The N-terminal domain of a TY-Chap protein from an Actinomycetes bacterium poses a mixed chemical problem: a binder must cover greasy helical surfaces while satisfying a strand's backbone and the charges nearby. Our candidate is a 66-residue minibinder. All structures and binding outcomes here come from computer prediction, not experiment.

Target: MNLERISTLGPDWAATIDVIASMLAWSEDFVTMNVFTADGDFVTYVQTLLLENGSFLIEASGETNPPGIINASALQTLRDLGWQPPTGDDFPNFFIVLPTWEIHEIAAFLILTLRDVYHITHDHKYSCVPEEVFHQVVRWKVGNIL

Starting binder: MNVKVYVAAIFEFDVDDDDDKKTYEFYVVVIEVGDYVYYVYIVVVYDVDTGEEEVYVYYPDPYLLR

Predicted starting complex, target first:
Amino acid sequence: MNLERISTLGPDWAATIDVIASMLAWSEDFVTMNVFTADGDFVTYVQTLLLENGSFLIEASGETNPPGIINASALQTLRDLGWQPPTGDDFPNFFIVLPTWEIHEIAAFLILTLRDVYHITHDHKYSCVPEEVFHQVVRWKVGNIL
Amino acid sequence: MNVKVYVAAIFEFDVDDDDDKKTYEFYVVVIEVGDYVYYVYIVVVYDVDTGEEEVYVYYPDPYLLR
């Protein structure tokens, strides 16, 4: 996994990264970050799974809407970042197994991947699963005023 | 002085209790003032049954976001 490009994430992403890091810290199992256009059309997802041995499995979807976001340039970026190709036709996801990693670095790397591979901008919207965990994160961020 | 305000992220989620259905929007707002960057969280809560909206604005501690 290549972390050098994380430094290209400016302050415009810092608070969003912190939100995702909090989601990762509060979840006991998986986190899925679904990405939608401003109009609400699904685009792609990234995902983490906390494995029984304490490692993280992270995934980036090889299937997108519209099709073709994963072109030759996107494939090269995925390789340069250290993403491994899908292992079978039924699981079209790029993946990395992370034996030890800082949660904020994982969150930053997921955001970096969304920006550089999927060309996600500040106009896109997110839905994080499990929603009950994300609700707790929001309550913590806003001082439990909800 | 250069001031720039923009929404950096929108997160949407639902809370569905037995007789209480609400839709939440969580906004991450960035405020740039010269060399300084500040963040604002906005939560919009929509009651699905009544159509009522509530808006909450929170200003995080700037030392935590530096």

Each mutant is compared with the parent sequence, the best design so far. Residues belong to the binder unless marked as the target's.

## Mutant 1

Q: With valines in place of Ala9 and Ile10, is predicted binding weaker or stronger?

A: Much weaker, with no reliable pose. In the parent's first strand, Ala9 sits against target Thr16 and Tyr126, while Ile10 touches target Lys125 and pairs backbones with target Tyr126. A branched side chain may crowd position 9.

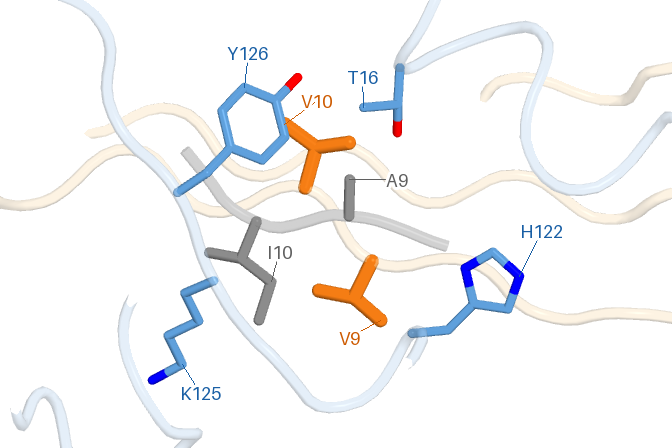
Valines in place of Ala9 and Ile10 near target Thr16, Lys125 and Tyr126, with old side chains gray, new ones orange and target residues blue. Each close-up shows one of several predicted models, with close polar atoms joined by dashes; the text follows the consensus of the predictions, so the two can differ.

## Mutant 2

Q: Which way does binding move with alanine in place of Val7 and histidine in place of Phe13?

A: Sharply downward, in the prediction, and docking becomes uncertain. Val7 only grazes target His122, but Phe13 lies against the target's helical Glu131, Phe134, His135 and Val138. Histidine may be too polar there.

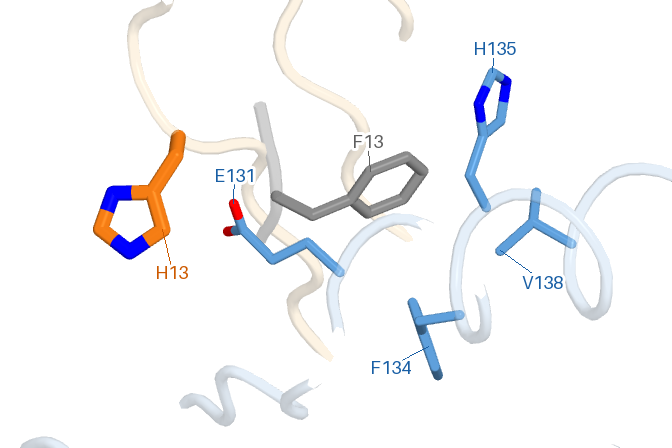
Histidine in place of Phe13, overlaid on the parent's pose, near target Glu131, Phe134, His135 and Val138.

## Mutant 3

Q: Briefly: phenylalanine in place of Tyr6, tyrosine in place of Phe26, and binding?

A: Badly impaired, the model predicts, with no convincing pose. Tyr6 contacts target Asp12 and His122; Phe26, on the second strand, meets target Val19, Phe134 and Val138. Burying a hydroxyl among those hydrophobic residues could be costly, though losing Tyr6's may also matter.

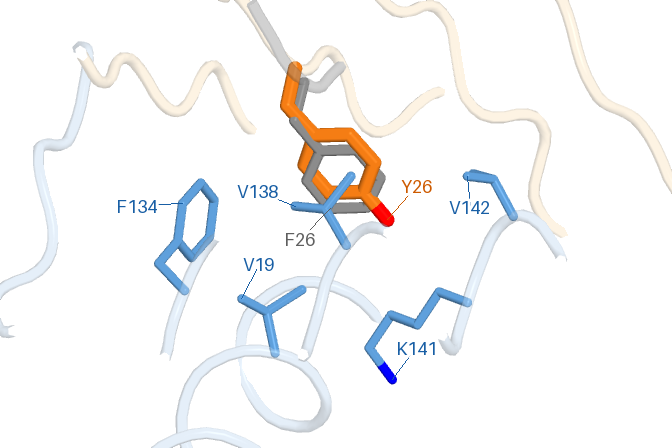
Tyrosine in place of Phe26, near target Val19, Phe134 and Val138.

## Mutant 4

Q: Does isoleucine in place of Val7, with asparagine in place of Asp47, tighten the hold?

A: Seemingly not; the predicted grip stays similar. Position 7 still just brushes target His122, and position 47 has no lasting target contact either way. The parent stays.

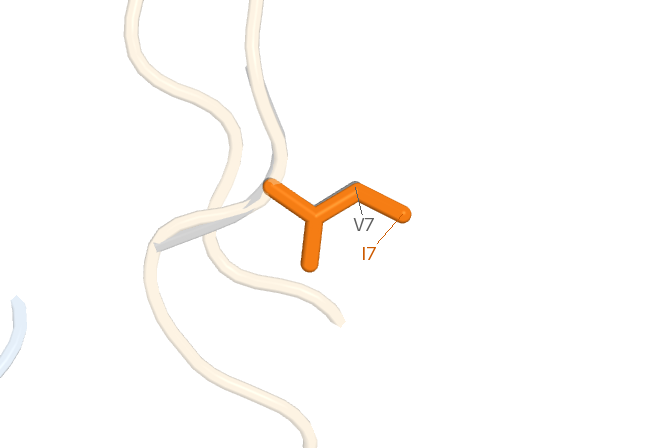
Isoleucine in place of Val7, with no target residue close enough to draw.

## Mutant 5

Q: Would threonine in place of Val7 and leucine in place of Tyr39 weaken or strengthen binding?

A: Weaken it, the model suggests. Position 7 remains marginal. On the third strand, leucine keeps contact with target Ala15 but cannot make tyrosine's hydrogen bond to the target Pro11 backbone. Phe26 and Val28 also lose contacts, so the cause is unclear.

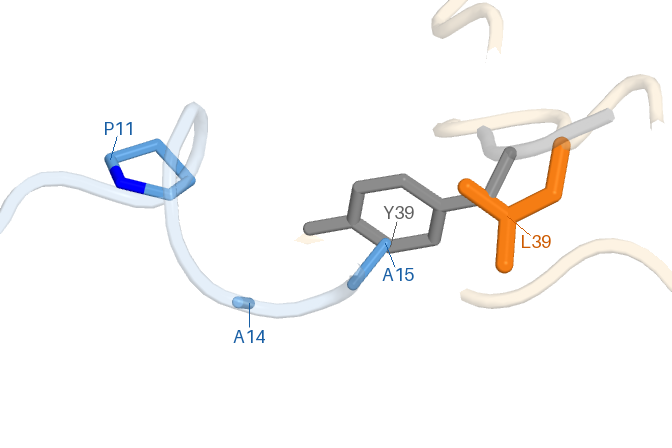
Leucine in place of Tyr39, near target Pro11, Ala14 and Ala15.

## Mutant 6

Q: Where does binding go with glutamate in place of Phe13 and methionine in place of Tyr56?

A: Far downward, by prediction, without a dependable pose. Glutamate would put negative charge beside target Glu131 and hydrophobic Phe134. The fourth strand also gives up the ring that rests on target Ile145 and Leu146.

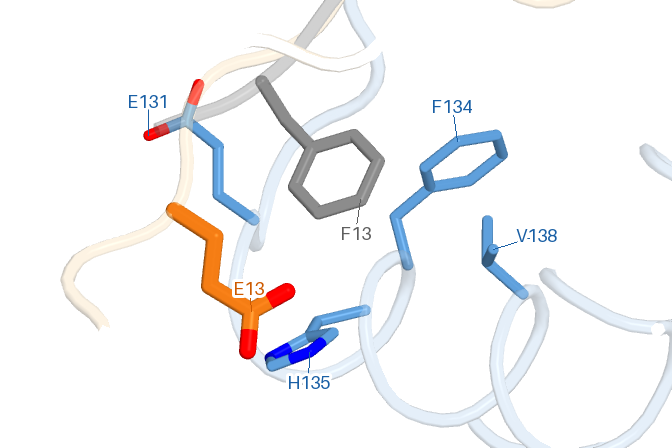
Glutamate in place of Phe13, overlaid on the parent's pose, near target Glu131 and Phe134.

## Mutant 7

Q: In short, what do asparagine in place of Glu12 and tryptophan in place of Tyr24 do?

A: They severely impair predicted binding. Position 12 keeps its backbone pairing with target Tyr126 but loses its salt bridge to target Lys125, a plausible cause. Tryptophan retains target Leu146 and adds target His135, while Asp14 loses its hydrogen bond to target Glu131.

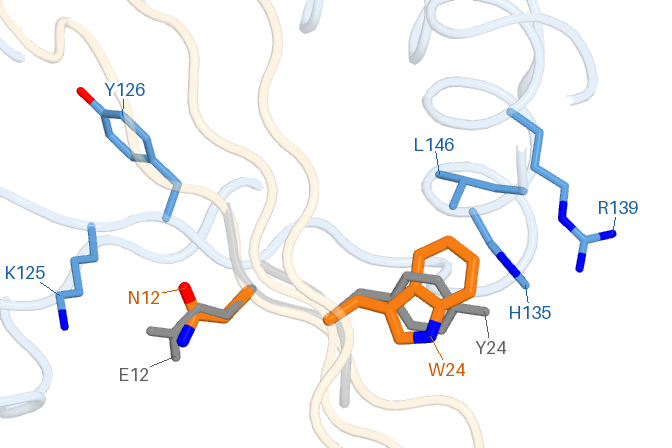
Asparagine in place of Glu12 and tryptophan in place of Tyr24, near target Lys125, Tyr126, His135 and Leu146.

## Mutant 8

Q: Is the grip tighter with glutamate in place of Asp16 and isoleucine in place of Val28?

A: Yes, according to the prediction. Position 16 makes no steady target contact before or after. Val28 touches target Ala15, and isoleucine reaches target Thr16 too, so its extra carbon probably improves packing against this helix. Both substitutions enter the parent sequence.

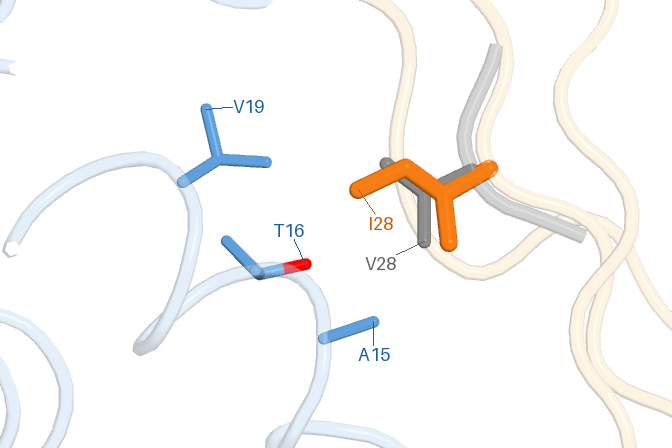
Isoleucine in place of Val28, near target Ala15, Thr16 and Val19.

## Mutant 9

Q: With leucine in place of Ala8 and lysine in place of Phe11, is binding weaker or stronger?

A: Predicted to be far weaker, with no trustworthy pose. Ala8 makes a backbone hydrogen bond with target His122. Phe11 nestles among target Val19, Ile20, Tyr126, Cys128 and Phe134, a hydrophobic pocket likely to resist lysine's charge.

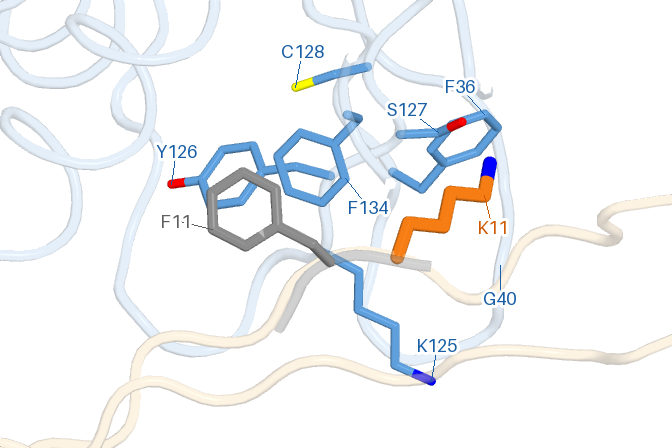
Lysine in place of Phe11, overlaid on the parent's pose, near target Tyr126, Cys128 and Phe134.

## Mutant 10

Q: Which direction does binding take with valine in place of Phe11 and alanine in place of Tyr24?

A: Steeply downward, the model says, and no pose is convincing. Tyr24 now only skims target His135 and Leu146, so suspicion falls on position 11: valine is hydrophobic but probably too small for the pocket.

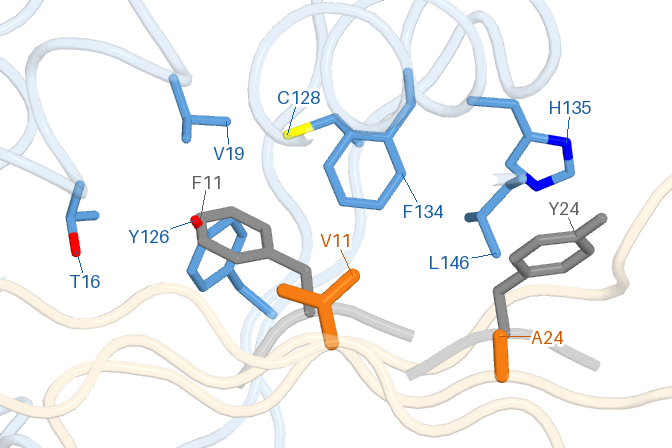
Valine in place of Phe11 and alanine in place of Tyr24, near target Val19, Tyr126, Phe134 and Leu146.

## Mutant 11

Q: Briefly, how do valine in place of Ile10 and isoleucine in place of Tyr39 affect binding?

A: No real effect is predicted, and the parent stays. Valine loses contact with target Lys125 but keeps the backbone pairing, which points to position 9 as mutant 1's problem. Isoleucine still touches target Ala15, so the lost hydrogen bond to target Pro11 seems dispensable.

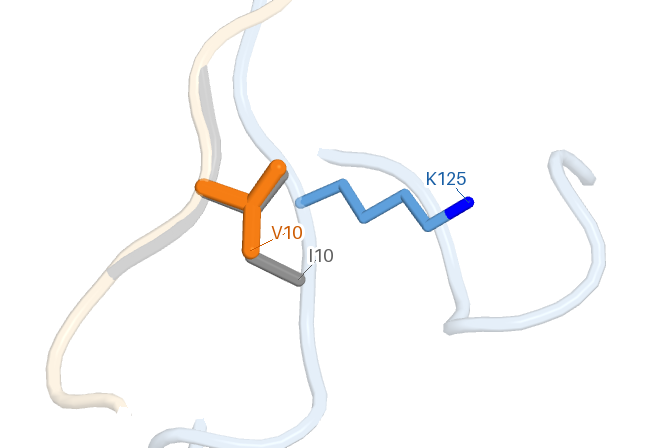
Valine in place of Ile10, beside target Lys125.

## Mutant 12

Q: Does leucine in place of Phe26, with aspartate in place of Tyr58, hold the target more tightly?

A: Seemingly not; the modelled grip loosens. Leucine loses target Val19 and scarcely reaches target Val138, suggesting it underfills the ring's space. In the loop, aspartate keeps target Val142 but loses target Ile145.

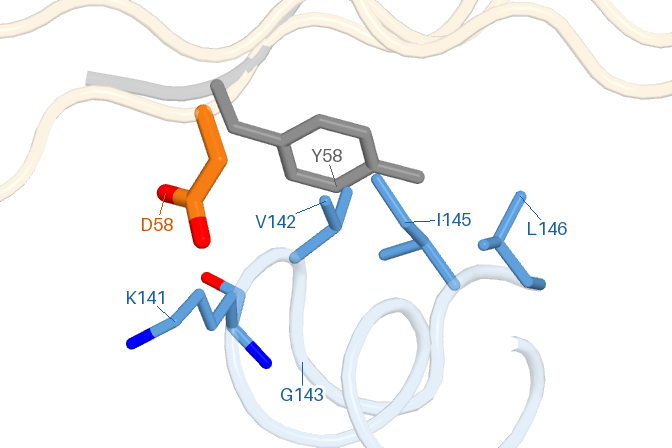
Aspartate in place of Tyr58, near target Val142 and Ile145.

## Mutant 13

Q: Would tyrosine in place of Ala8 and asparagine in place of Asp14 give weaker or stronger binding?

A: Much weaker, by prediction. Both positions keep their backbone hydrogen bonds, to target His122 and Glu131 respectively. The new ring leans on target Asp12 and His122, but Tyr6, Ala9 and Val37 lose contacts, suggesting that its bulk displaces its neighbours.

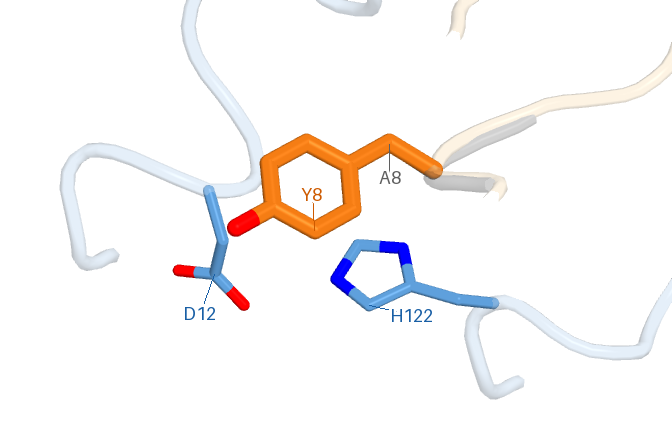
Tyrosine in place of Ala8, near target Asp12 and His122.

## Mutant 14

Q: Which way does binding shift with isoleucine in place of Ala9 and phenylalanine in place of Tyr24?

A: Far downward in the model, with docking left uncertain. Tyr24 is peripheral, whereas Ala9 faces target Thr16 and Tyr126. As with valine, there is probably too little room for a branched side chain.

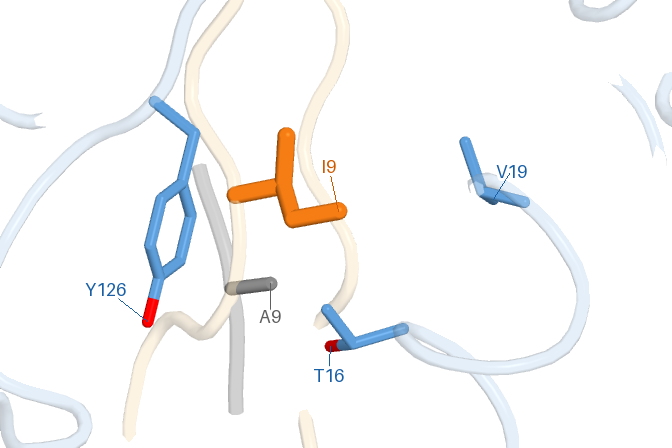
Isoleucine in place of Ala9, near target Thr16, Val19 and Tyr126.

## Mutant 15

Q: In brief: threonine in place of Tyr58, phenylalanine in place of Arg66, and binding?

A: Predicted binding improves. Threonine keeps target Val142 while losing target Ile145. Terminal Arg66 has no steady contact, but phenylalanine settles against target Ala21, Ala25 and Ile103, with a backbone hydrogen bond to target Trp140. Leu64 also gains target Ala14 and Ala15, so the tail plausibly becomes a hydrophobic anchor. Both substitutions join the parent sequence.

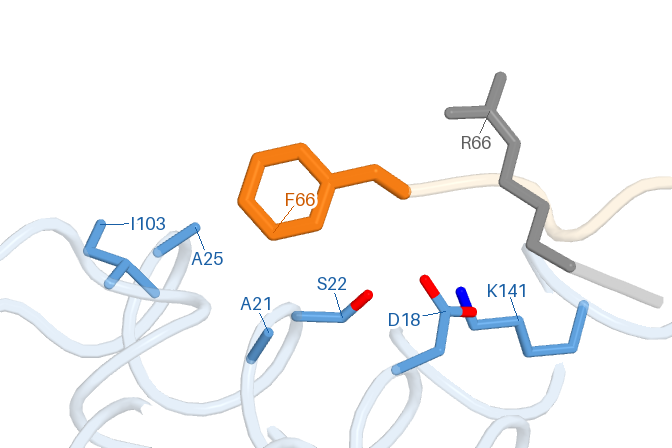
Phenylalanine in place of Arg66, with the old binder overlaid on the new pose, near target Ala21, Ala25 and Ile103.

## Mutant 16

Q: Is the hold tighter with threonine in place of Tyr24 and valine in place of Phe66?

A: Apparently not; the predicted grip slackens. Position 24 gives up only a glancing touch on target His135, while valine keeps none of Phe66's contacts. Val15 and Phe26 lose contacts too. The tail probably needs a larger side chain.

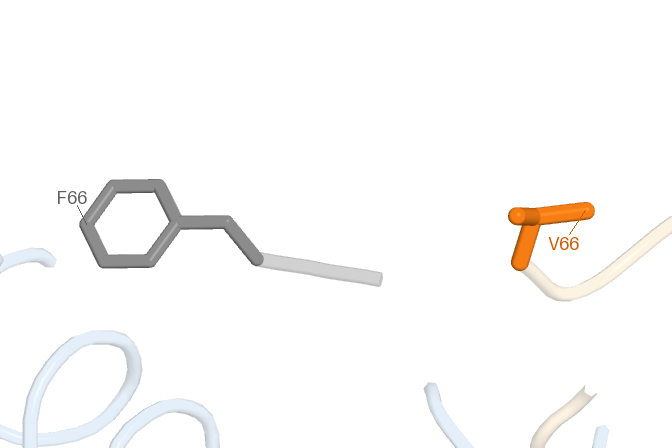
Valine in place of Phe66, with the old binder overlaid on the new pose and no target residue close enough to draw.

## Mutant 17

Q: With lysine in place of Ile10 and asparagine in place of Asp14, is binding weaker or stronger?

A: Probably neither; the predictions are roughly equal, and the parent stays. Lysine preserves the backbone pairing with target Tyr126, despite bringing like charge near target Lys125. Asn14 makes a backbone hydrogen bond with target Glu131, which Asp14 now hardly touches.

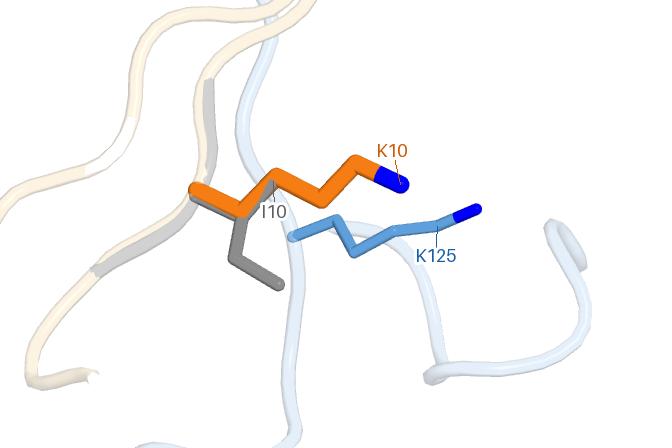
Lysine in place of Ile10, beside target Lys125.

## Mutant 18

Q: Where does binding move with arginine in place of Tyr6 and asparagine in place of Asp14?

A: Downward, in the prediction. Arginine keeps contact with target Asp12 and adds a salt bridge, but Glu32 now lies near that same acid. Asn14's hydrogen bond and a loss of Leu64 contacts also occur in mutant 17, so position 6 is the likelier cause.

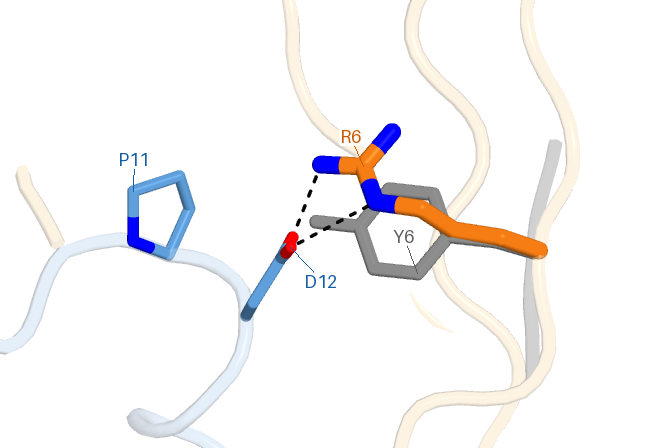
Arginine in place of Tyr6, near target Pro11 and Asp12.

## What this target wants

Mutant 15 is the best design overall, carrying Glu16, Ile28, Thr58 and Phe66. It is predicted to bind better than the start, with a confidently modelled interface.

Final binder: MNVKVYVAAIFEFDVEDDDDKKTYEFYIVVIEVGDYVYYVYIVVVYDVDTGEEEVYVTYPDPYLLF

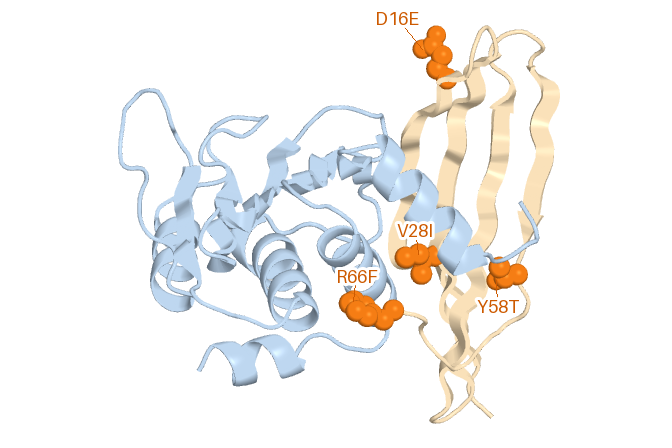
The final complex, with the target pale blue, the binder pale orange and side chains that differ from the start as orange spheres.

Because substitutions come in pairs, preferences at single positions are inferences. The predictions favor a first strand that pairs with target Tyr126 through the backbones of positions 10 and 12. They favor small alanines at 8 and 9, tyrosine at 6, and glutamate at 12 opposite target Lys125.

They also favor phenylalanines at 11, 13 and 26 to cover the hydrophobic surface around target Val19, Phe134 and Val138. Isoleucine at 28 extends packing to target Thr16, and phenylalanine at 66 reaches the patch at target Ala21, Ala25 and Ile103. Position 10 appears tolerant of different side chains.

The models argue against bulk at 8 or 9, polar or charged groups at 11, 13 or 26, and smaller side chains at any of the phenylalanine anchors.